Designing a minibinder against a GntR family regulator

The target is a GntR family transcriptional regulator from Mesorhizobium, or possibly one domain of it. The site is a largely helical surface, edged by a loop, where hydrophobic side chains lie among charged ones.

Target sequence: MGSPATIRSTGAEGITRLVSEESLSMEGPKTIKAPSLERSDLEEITNIRVNLEGWAAQLAAGNASTSFIRELEQHHLVYCAHRRARDSKAKMVANAKFHFTLYAQSKTPRLLAIIDNLWVTIGPTLGLLANRGFDDNDGERFHEAAIAALKERNAAAVQAAIVNDILTARLKILQILKPE

Starting binder, 94 residues: MTKEQLLAWAGLESMEDDLDRLEEAFAALSPEQRSSLAGQKIMGEAKHNIMLVVMKYGLSADEDTPEEDREKAEREVREIMERAIERLRELRRQ

Predicted structure:
Amino acid sequence: MGSPATIRSTGAEGITRLVSEESLSMEGPKTIKAPSLERSDLEEITNIRVNLEGWAAQLAAGNASTSFIRELEQHHLVYCAHRRARDSKAKMVANAKFHFTLYAQSKTPRLLAIIDNLWVTIGPTLGLLANRGFDDNDGERFHEAAIAALKERNAAAVQAAIVNDILTARLKILQILKPE
Amino acid sequence: MTKEQLLAWAGLESMEDDLDRLEEAFAALSPEQRSSLAGQKIMGEAKHNIMLVVMKYGLSADEDTPEEDREKAEREVREIMERAIERLRELRRQ
């Protein structure tokens, strides 16, 4: 009988590593298996994401500067170029860079660390799922809405753009996981 | 997800020795430095950048990746870990 797959943590989570056992005691050769992402995990994690990332986006609007907005626009342009080239992997990396550039402007390092852990948990899986089947321009639309809202200093609209981006992506991923 | 779990998810278990070296460098910090924002930031940024490499090459333990791409990904992950080790050693000297 093994411990949960998360029991061997890095040194950043050193206490977790000391007190946890990886799928220890499971039969046969034991390797650490990558966590599978269940539908309920996706829903829970994205509910947390909309709250925390929405908050970071709202705070970022209060700190927005011309140079920050230009940097964000550059990540968005890279995202769009990769989408048009149908390079889903590079598109997803550019998307991550867009989001984390935005959230870093919140100037809340502990919030950013929490958000980062959520992305590490689901981001690679979402990348693989996106590679398998869908390309749409919702991400472009939500990036553009966020940028427009930043230029207007409309913190609520920045928050809404990010929340809608996350929820729309979740809806599409859920359709892929259960295609009926 | 921990760094170890991310590497396993990506099929990068071959990099266990590199991860051990990174973790040893972190463990060599004082308890105060390990819990500090500076120490946590170094380790968190390493994990974030590894995630980006995993996404860049589409790595997964359950999928075949061209050998050339896997070798590039391993080199990039090693570079990330080596940079983090150097930053941890610099922090320890403070």

All structures and outcomes here are computed predictions, not laboratory measurements.

At the start, the binder's fourth helix lays Met51, Val54 and Met55 across target Met92, Trp119, Val120, Gly123 and Pro124. Trp9, in its first helix, also meets target Pro124. Each trial modifies the working design, the best so far, and only improvements are carried forward.

1. With tyrosine in place of Met55 and aspartate in place of Ser60, binding is predicted to be severely compromised. Tyr55 hydrogen-bonds to the backbone of target Gly123, and Asp60 to target Asn131. However, the binder shifts, separating its Trp9 from target Thr125 and Leu128, and its Val54 from target Pro124. The polar gains apparently cannot repay the lost packing.

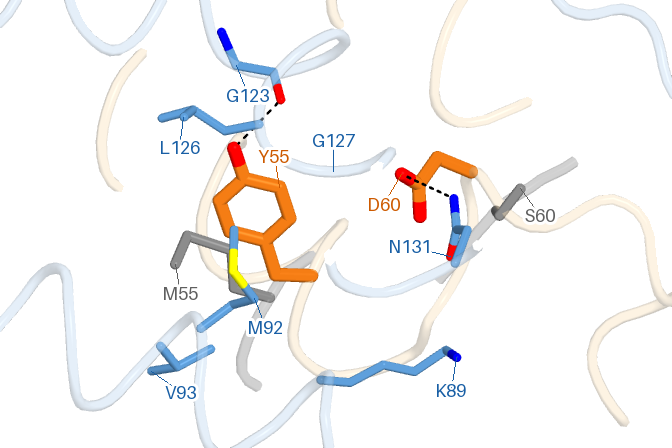
Tyr55 and Asp60 (orange) replace methionine and serine (gray), with target Met92, Gly123 and Asn131 (blue). Only one of the repeated predictions is pictured each time, with dashes for its possible hydrogen bonds; some don't hold up in repeat predictions, and the text doesn't count them.

2. Relative to the working design, phenylalanine in place of Glu16 and aspartate in place of Pro66 strengthen the predicted association. Neither position, in the second helix and a loop respectively, touches the target consistently before or after. The binder moves, but direct contacts do not explain the gain. Both substitutions are kept.

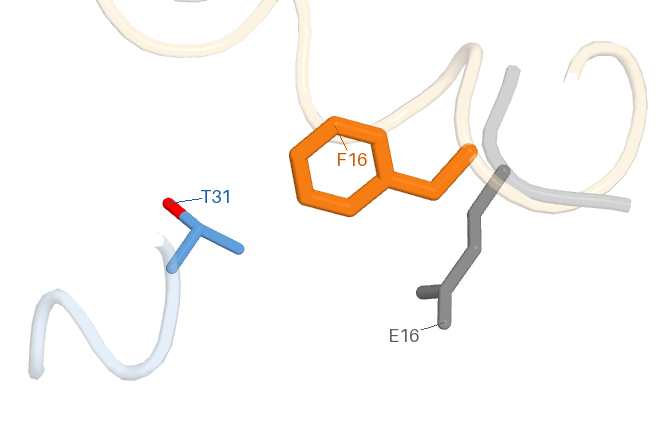
Phe16 replaces glutamate, shown with target Thr31.

3. The thing to know about lysine in place of Glu4 and tyrosine in place of Phe16 is that they leave the modelled interaction about the same. Only a glancing contact between position 4 and target Ile32 disappears, so little seems to be at stake.

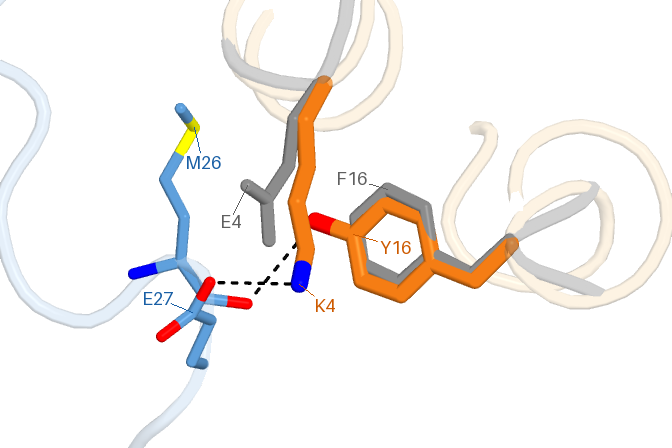
Lys4 and Tyr16, with the old binder overlaid on the new pose and target Met26 and Glu27 shown.

4. With arginine in place of both Gly44 and His48, binding is expected to improve. On the fourth helix, Arg44 reaches target Ala113 and forms a salt bridge with target Asp116, which glycine only grazed. Arg48 retains histidine's contact with target Phe100 and replaces its hydrogen bond to Asp116 with a salt bridge. Long, positive side chains plausibly suit this acidic spot, though their separate contributions are unknown. Both are kept.

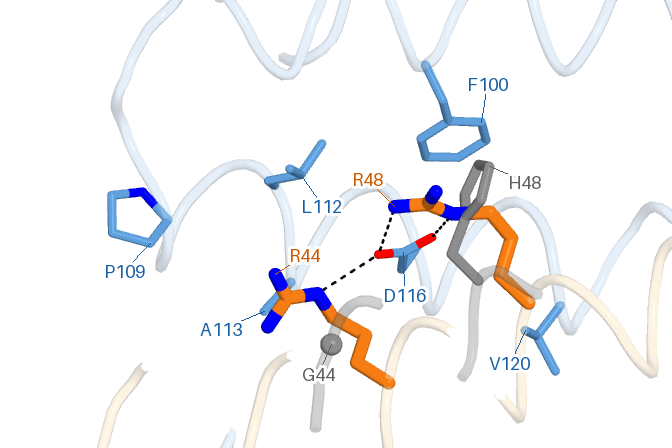
Arg44 and Arg48 replace glycine and histidine, with target Phe100, Ala113 and Asp116.

5. Relative to the working design, alanine in place of Met51, phenylalanine in place of Gly58 and leucine in place of Asp62 greatly weaken the predicted association. The binder can no longer be placed reliably. Alanine is probably too short to cover target Trp119, Val120, Gly123 and Pro124 as methionine does, but the loop substitutions may share the blame.

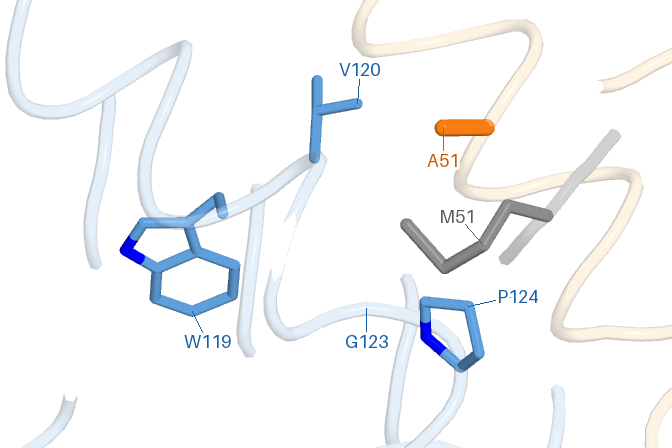
Ala51 replaces methionine, with target Trp119, Val120, Gly123 and Pro124.

6. Lysine in place of Glu4 and arginine in place of Asp20 leave the computed interaction essentially alone. Binder Lys4 and Ala8 now rest against target Ile32, apparently to little effect, while position 20 stays out of the interface.

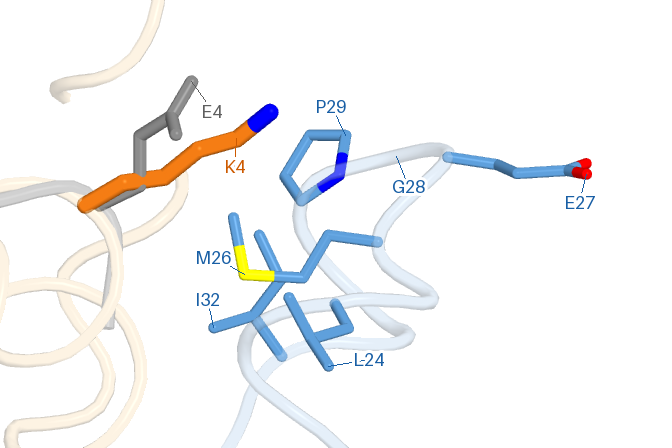
Lys4 replaces glutamate, with target Glu27, Pro29 and Ile32.

7. If lysine is put in place of Glu4 and alanine in place of Ser35, predicted binding is practically untouched. Position 35, in the third helix, has no lasting target contact either way. Binder Ala8 again meets target Ile32, which Lys4 merely brushes.

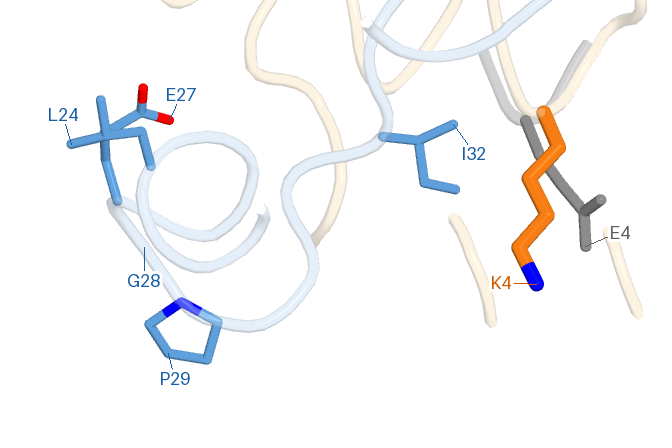
Lysine at position 4, shown with target Leu24, Pro29 and Ile32.

8. Compared with the working design, aspartate in place of Trp9 and methionine in place of Val54 sharply weaken the modelled association. Asp9 exchanges the ring's contacts with target Ala34, Pro124 and Leu128 for a salt bridge to target Lys30. As the binder shifts, Met54 also leaves Pro124, for target Leu24 and the loop from Ile32 to Ala34. Uncovering the hydrophobic patch is a likely cost.

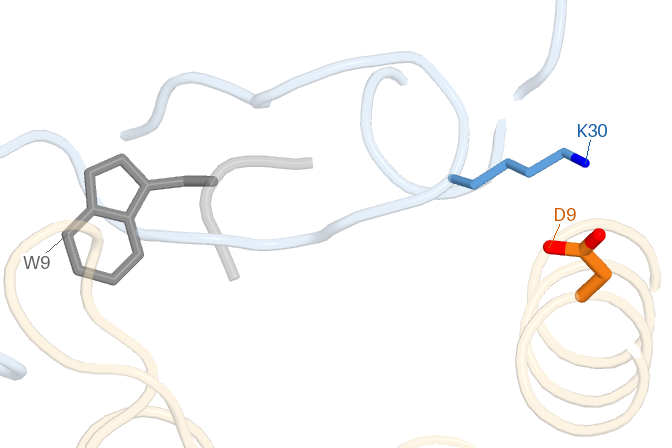
Asp9 replaces tryptophan, with target Lys30 and the old binder overlaid.

9. The thing to know about methionine in place of Glu4 and tryptophan in place of Glu63 is that they greatly weaken the predicted interaction. Met4 finds no steady partner. Trp63, in a loop, lies against target Leu128 and Arg132 but cannot reproduce glutamate's salt bridge to that arginine. This loss may matter, as may the accompanying shift of the binder.

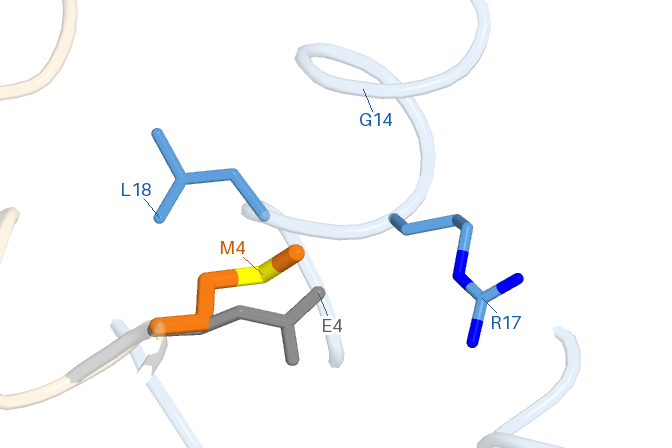
Met4 replaces glutamate, with target Gly14, Arg17 and Leu18 and the old binder overlaid.

10. With methionine in place of Phe16, tyrosine in place of Arg44 and glutamine in place of Ala61, binding is expected to be compromised. Tyr44 still touches target Ala113 but lacks the salt bridge to target Asp116, a plausible cause. Position 16 also loses target Pro29, and binder Met55 and Lys56 lose target Val93, so charge may not be the whole explanation.

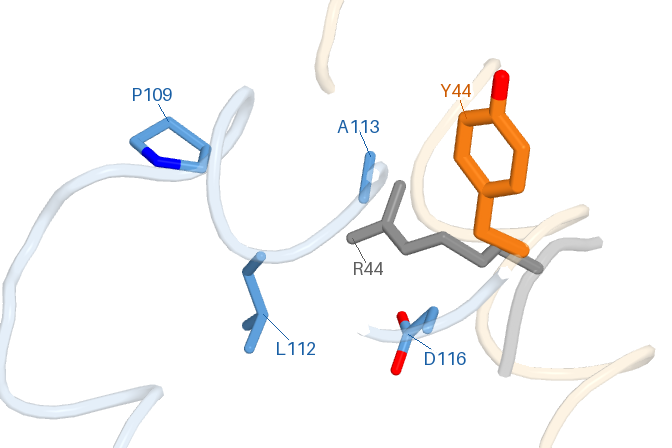
Tyr44 replaces arginine, with target Ala113 and Asp116.

11. Relative to the working design, aspartate in place of Glu4, histidine in place of Gln5 and glutamate in place of Ser60 weaken the computed association. His5 gains target Ala34 and Pro35, and position 60 keeps target Leu128. The binder shifts, however, and its Met51 loses target Gly123, suggesting that gains at the edge disturb the centre.

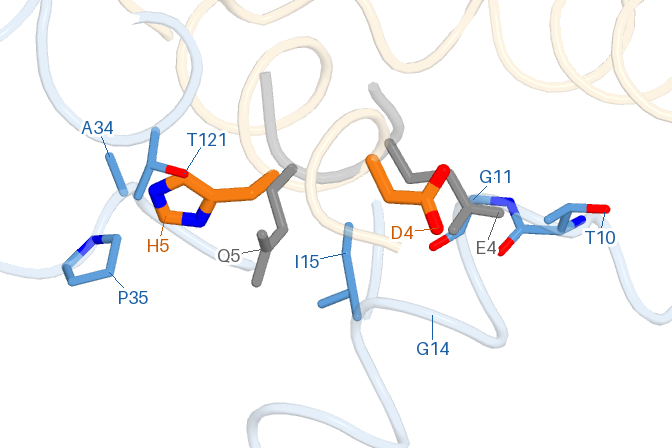
Asp4 and His5, with target Gly11, Gly14, Ala34 and Pro35 and the old binder overlaid.

12. Threonine in place of Leu6 and tyrosine in place of Leu37 weaken the predicted interaction severely. Position 6 only skims the target before and after, and Tyr37 meets target Pro109 as leucine does. The binder moves, but the contacts do not account for so large a loss.

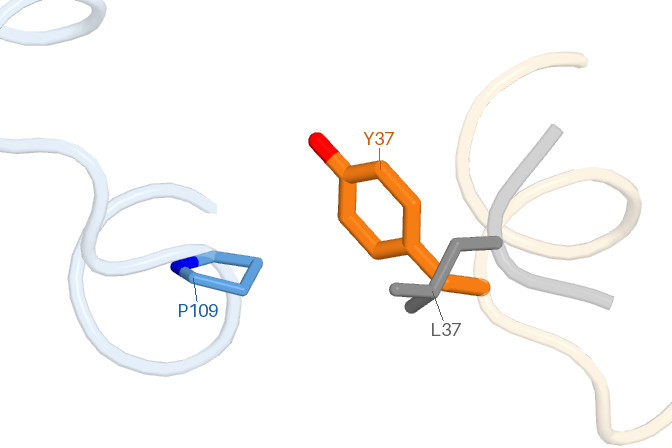
Tyr37 replaces leucine, with target Pro109.

13. If arginine is put in place of Trp9 and alanine in place of Arg48, binding is expected to suffer greatly. Arg9 hydrogen-bonds to the backbone of target Pro35 but abandons target Pro124 and Leu128. Ala48 reaches neither Phe100 nor Asp116 on the target. Hydrophobic cover and charge pairing vanish together, and either could explain the result.

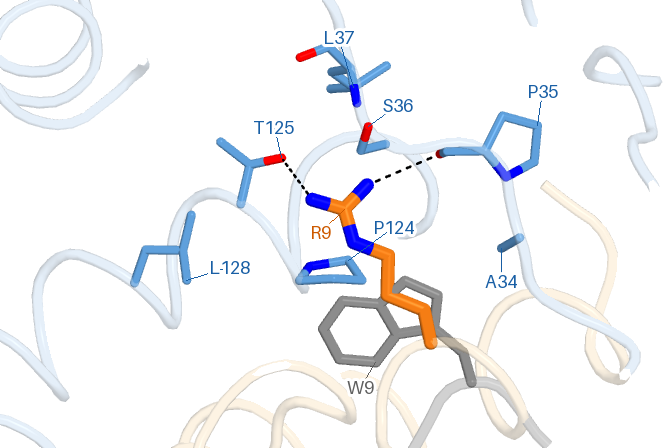
Arg9 replaces tryptophan, with target Ala34, Pro35, Pro124 and Leu128.

14. Against the working design, tryptophan in place of Gly58 and tyrosine in place of Asp62 greatly weaken the modelled association. Trp58 contacts target Lys89, Gly127 and Asn131, but glycine's backbone hydrogen bond to Asn131 is gone and the binder is displaced. This loop may need glycine's small size or backbone freedom.

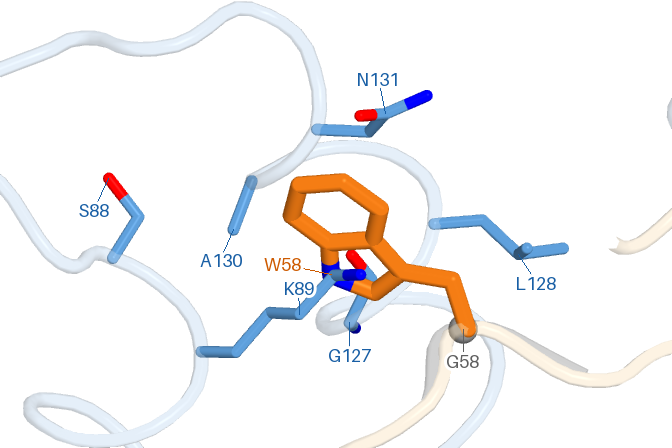
Trp58 replaces glycine, with target Lys89, Gly127 and Asn131 and the old binder overlaid.

15. The thing to know about valine in place of Trp9 and tyrosine in place of Met55 is that they sharply weaken the predicted interaction. Val9 touches target Lys33 instead of the hydrophobic patch. Tyr55 reaches target Pro124, while binder Met51 loses both that proline and target Gly123. Valine may be too small and tyrosine too bulky, though neither is tested alone.

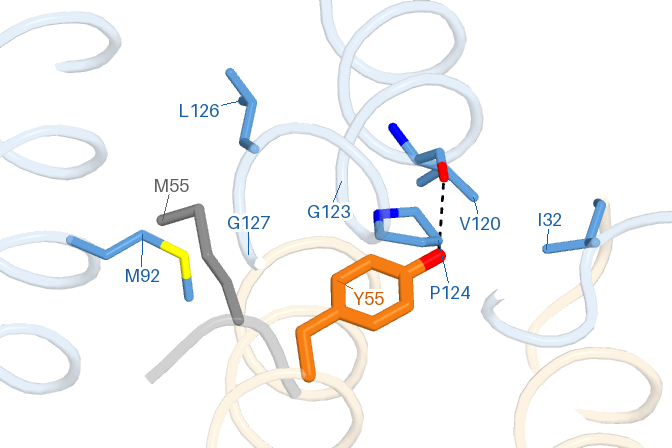
Tyr55 replaces methionine, with target Met92, Gly123 and Pro124.

16. With phenylalanine in place of both Lys3 and Trp9, and leucine in place of Glu45, binding is predicted to improve. Phe9 preserves contact with target Ala34, Pro124 and Leu128, suggesting that a smaller aromatic ring suffices. Phe3 has no steady partner, and Leu45 only grazes target Asp116. The binder resettles, its Met51 gaining target Phe100 and its Met1 backbone hydrogen-bonding to target Asn117. No single substitution can be credited, and all three are kept.

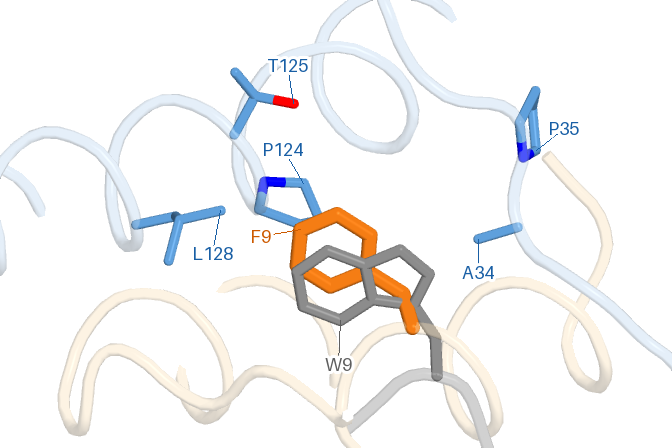
Phe9 replaces tryptophan, with target Ala34, Pro124 and Leu128.

17. Relative to the working design, leucine in place of Glu23, aspartate in place of Lys56 and phenylalanine in place of Tyr57 greatly weaken the predicted association. No dependable arrangement of the complex emerges. Beforehand, Glu23 has no steady target contact and the other two only brush the surface around target Lys89, so the contacts leave this result unexplained.

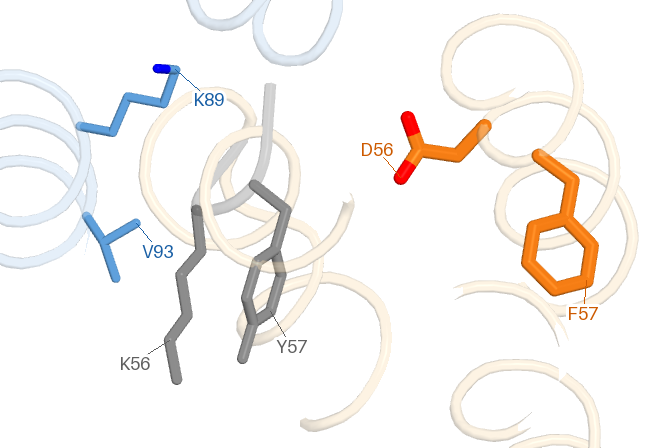
Asp56 and Phe57, overlaid on the earlier design's pose, with target Lys89 and Val93.

The best design overall comes from trial 16 and carries Phe3, Phe9, Phe16, Arg44, Leu45, Arg48 and Asp66. Its interface is confidently modelled, and its predicted binding is far better than that of the starting binder.

Final sequence: MTFEQLLAFAGLESMFDDLDRLEEAFAALSPEQRSSLAGQKIMRLAKRNIMLVVMKYGLSADEDTDEEDREKAEREVREIMERAIERLRELRRQ

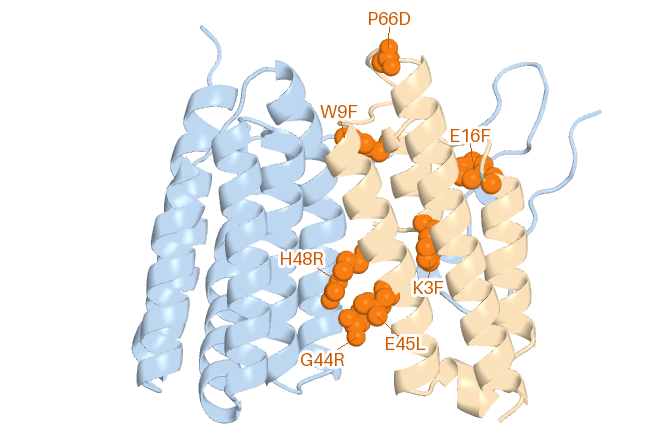
The final complex, with the target pale blue, the binder pale orange and the substituted side chains as orange spheres.

The predictions favor a binder that covers the target's hydrophobic patch and pairs with the charges beside it. Binder position 9 suits an aromatic ring against target Pro124 and Leu128. Flexible, nonpolar Met51 spans target Phe100, Trp119, Val120, Gly123 and Pro124, supported by binder Val54 and Met55. Arginines at binder positions 44 and 48 pair with target Asp116. In the binder's loop, Gly58 offers its backbone to target Asn131, and acidic Glu63 meets target Arg132.

Because the substitutions come in groups, the cautions are inferences. The predictions disfavor charged or small side chains at binder position 9, truncation at 48 or 51, and bulky rings at 44, 55, 58 or 63. They also argue against gaining a new contact at the expense of the packing around target Pro124.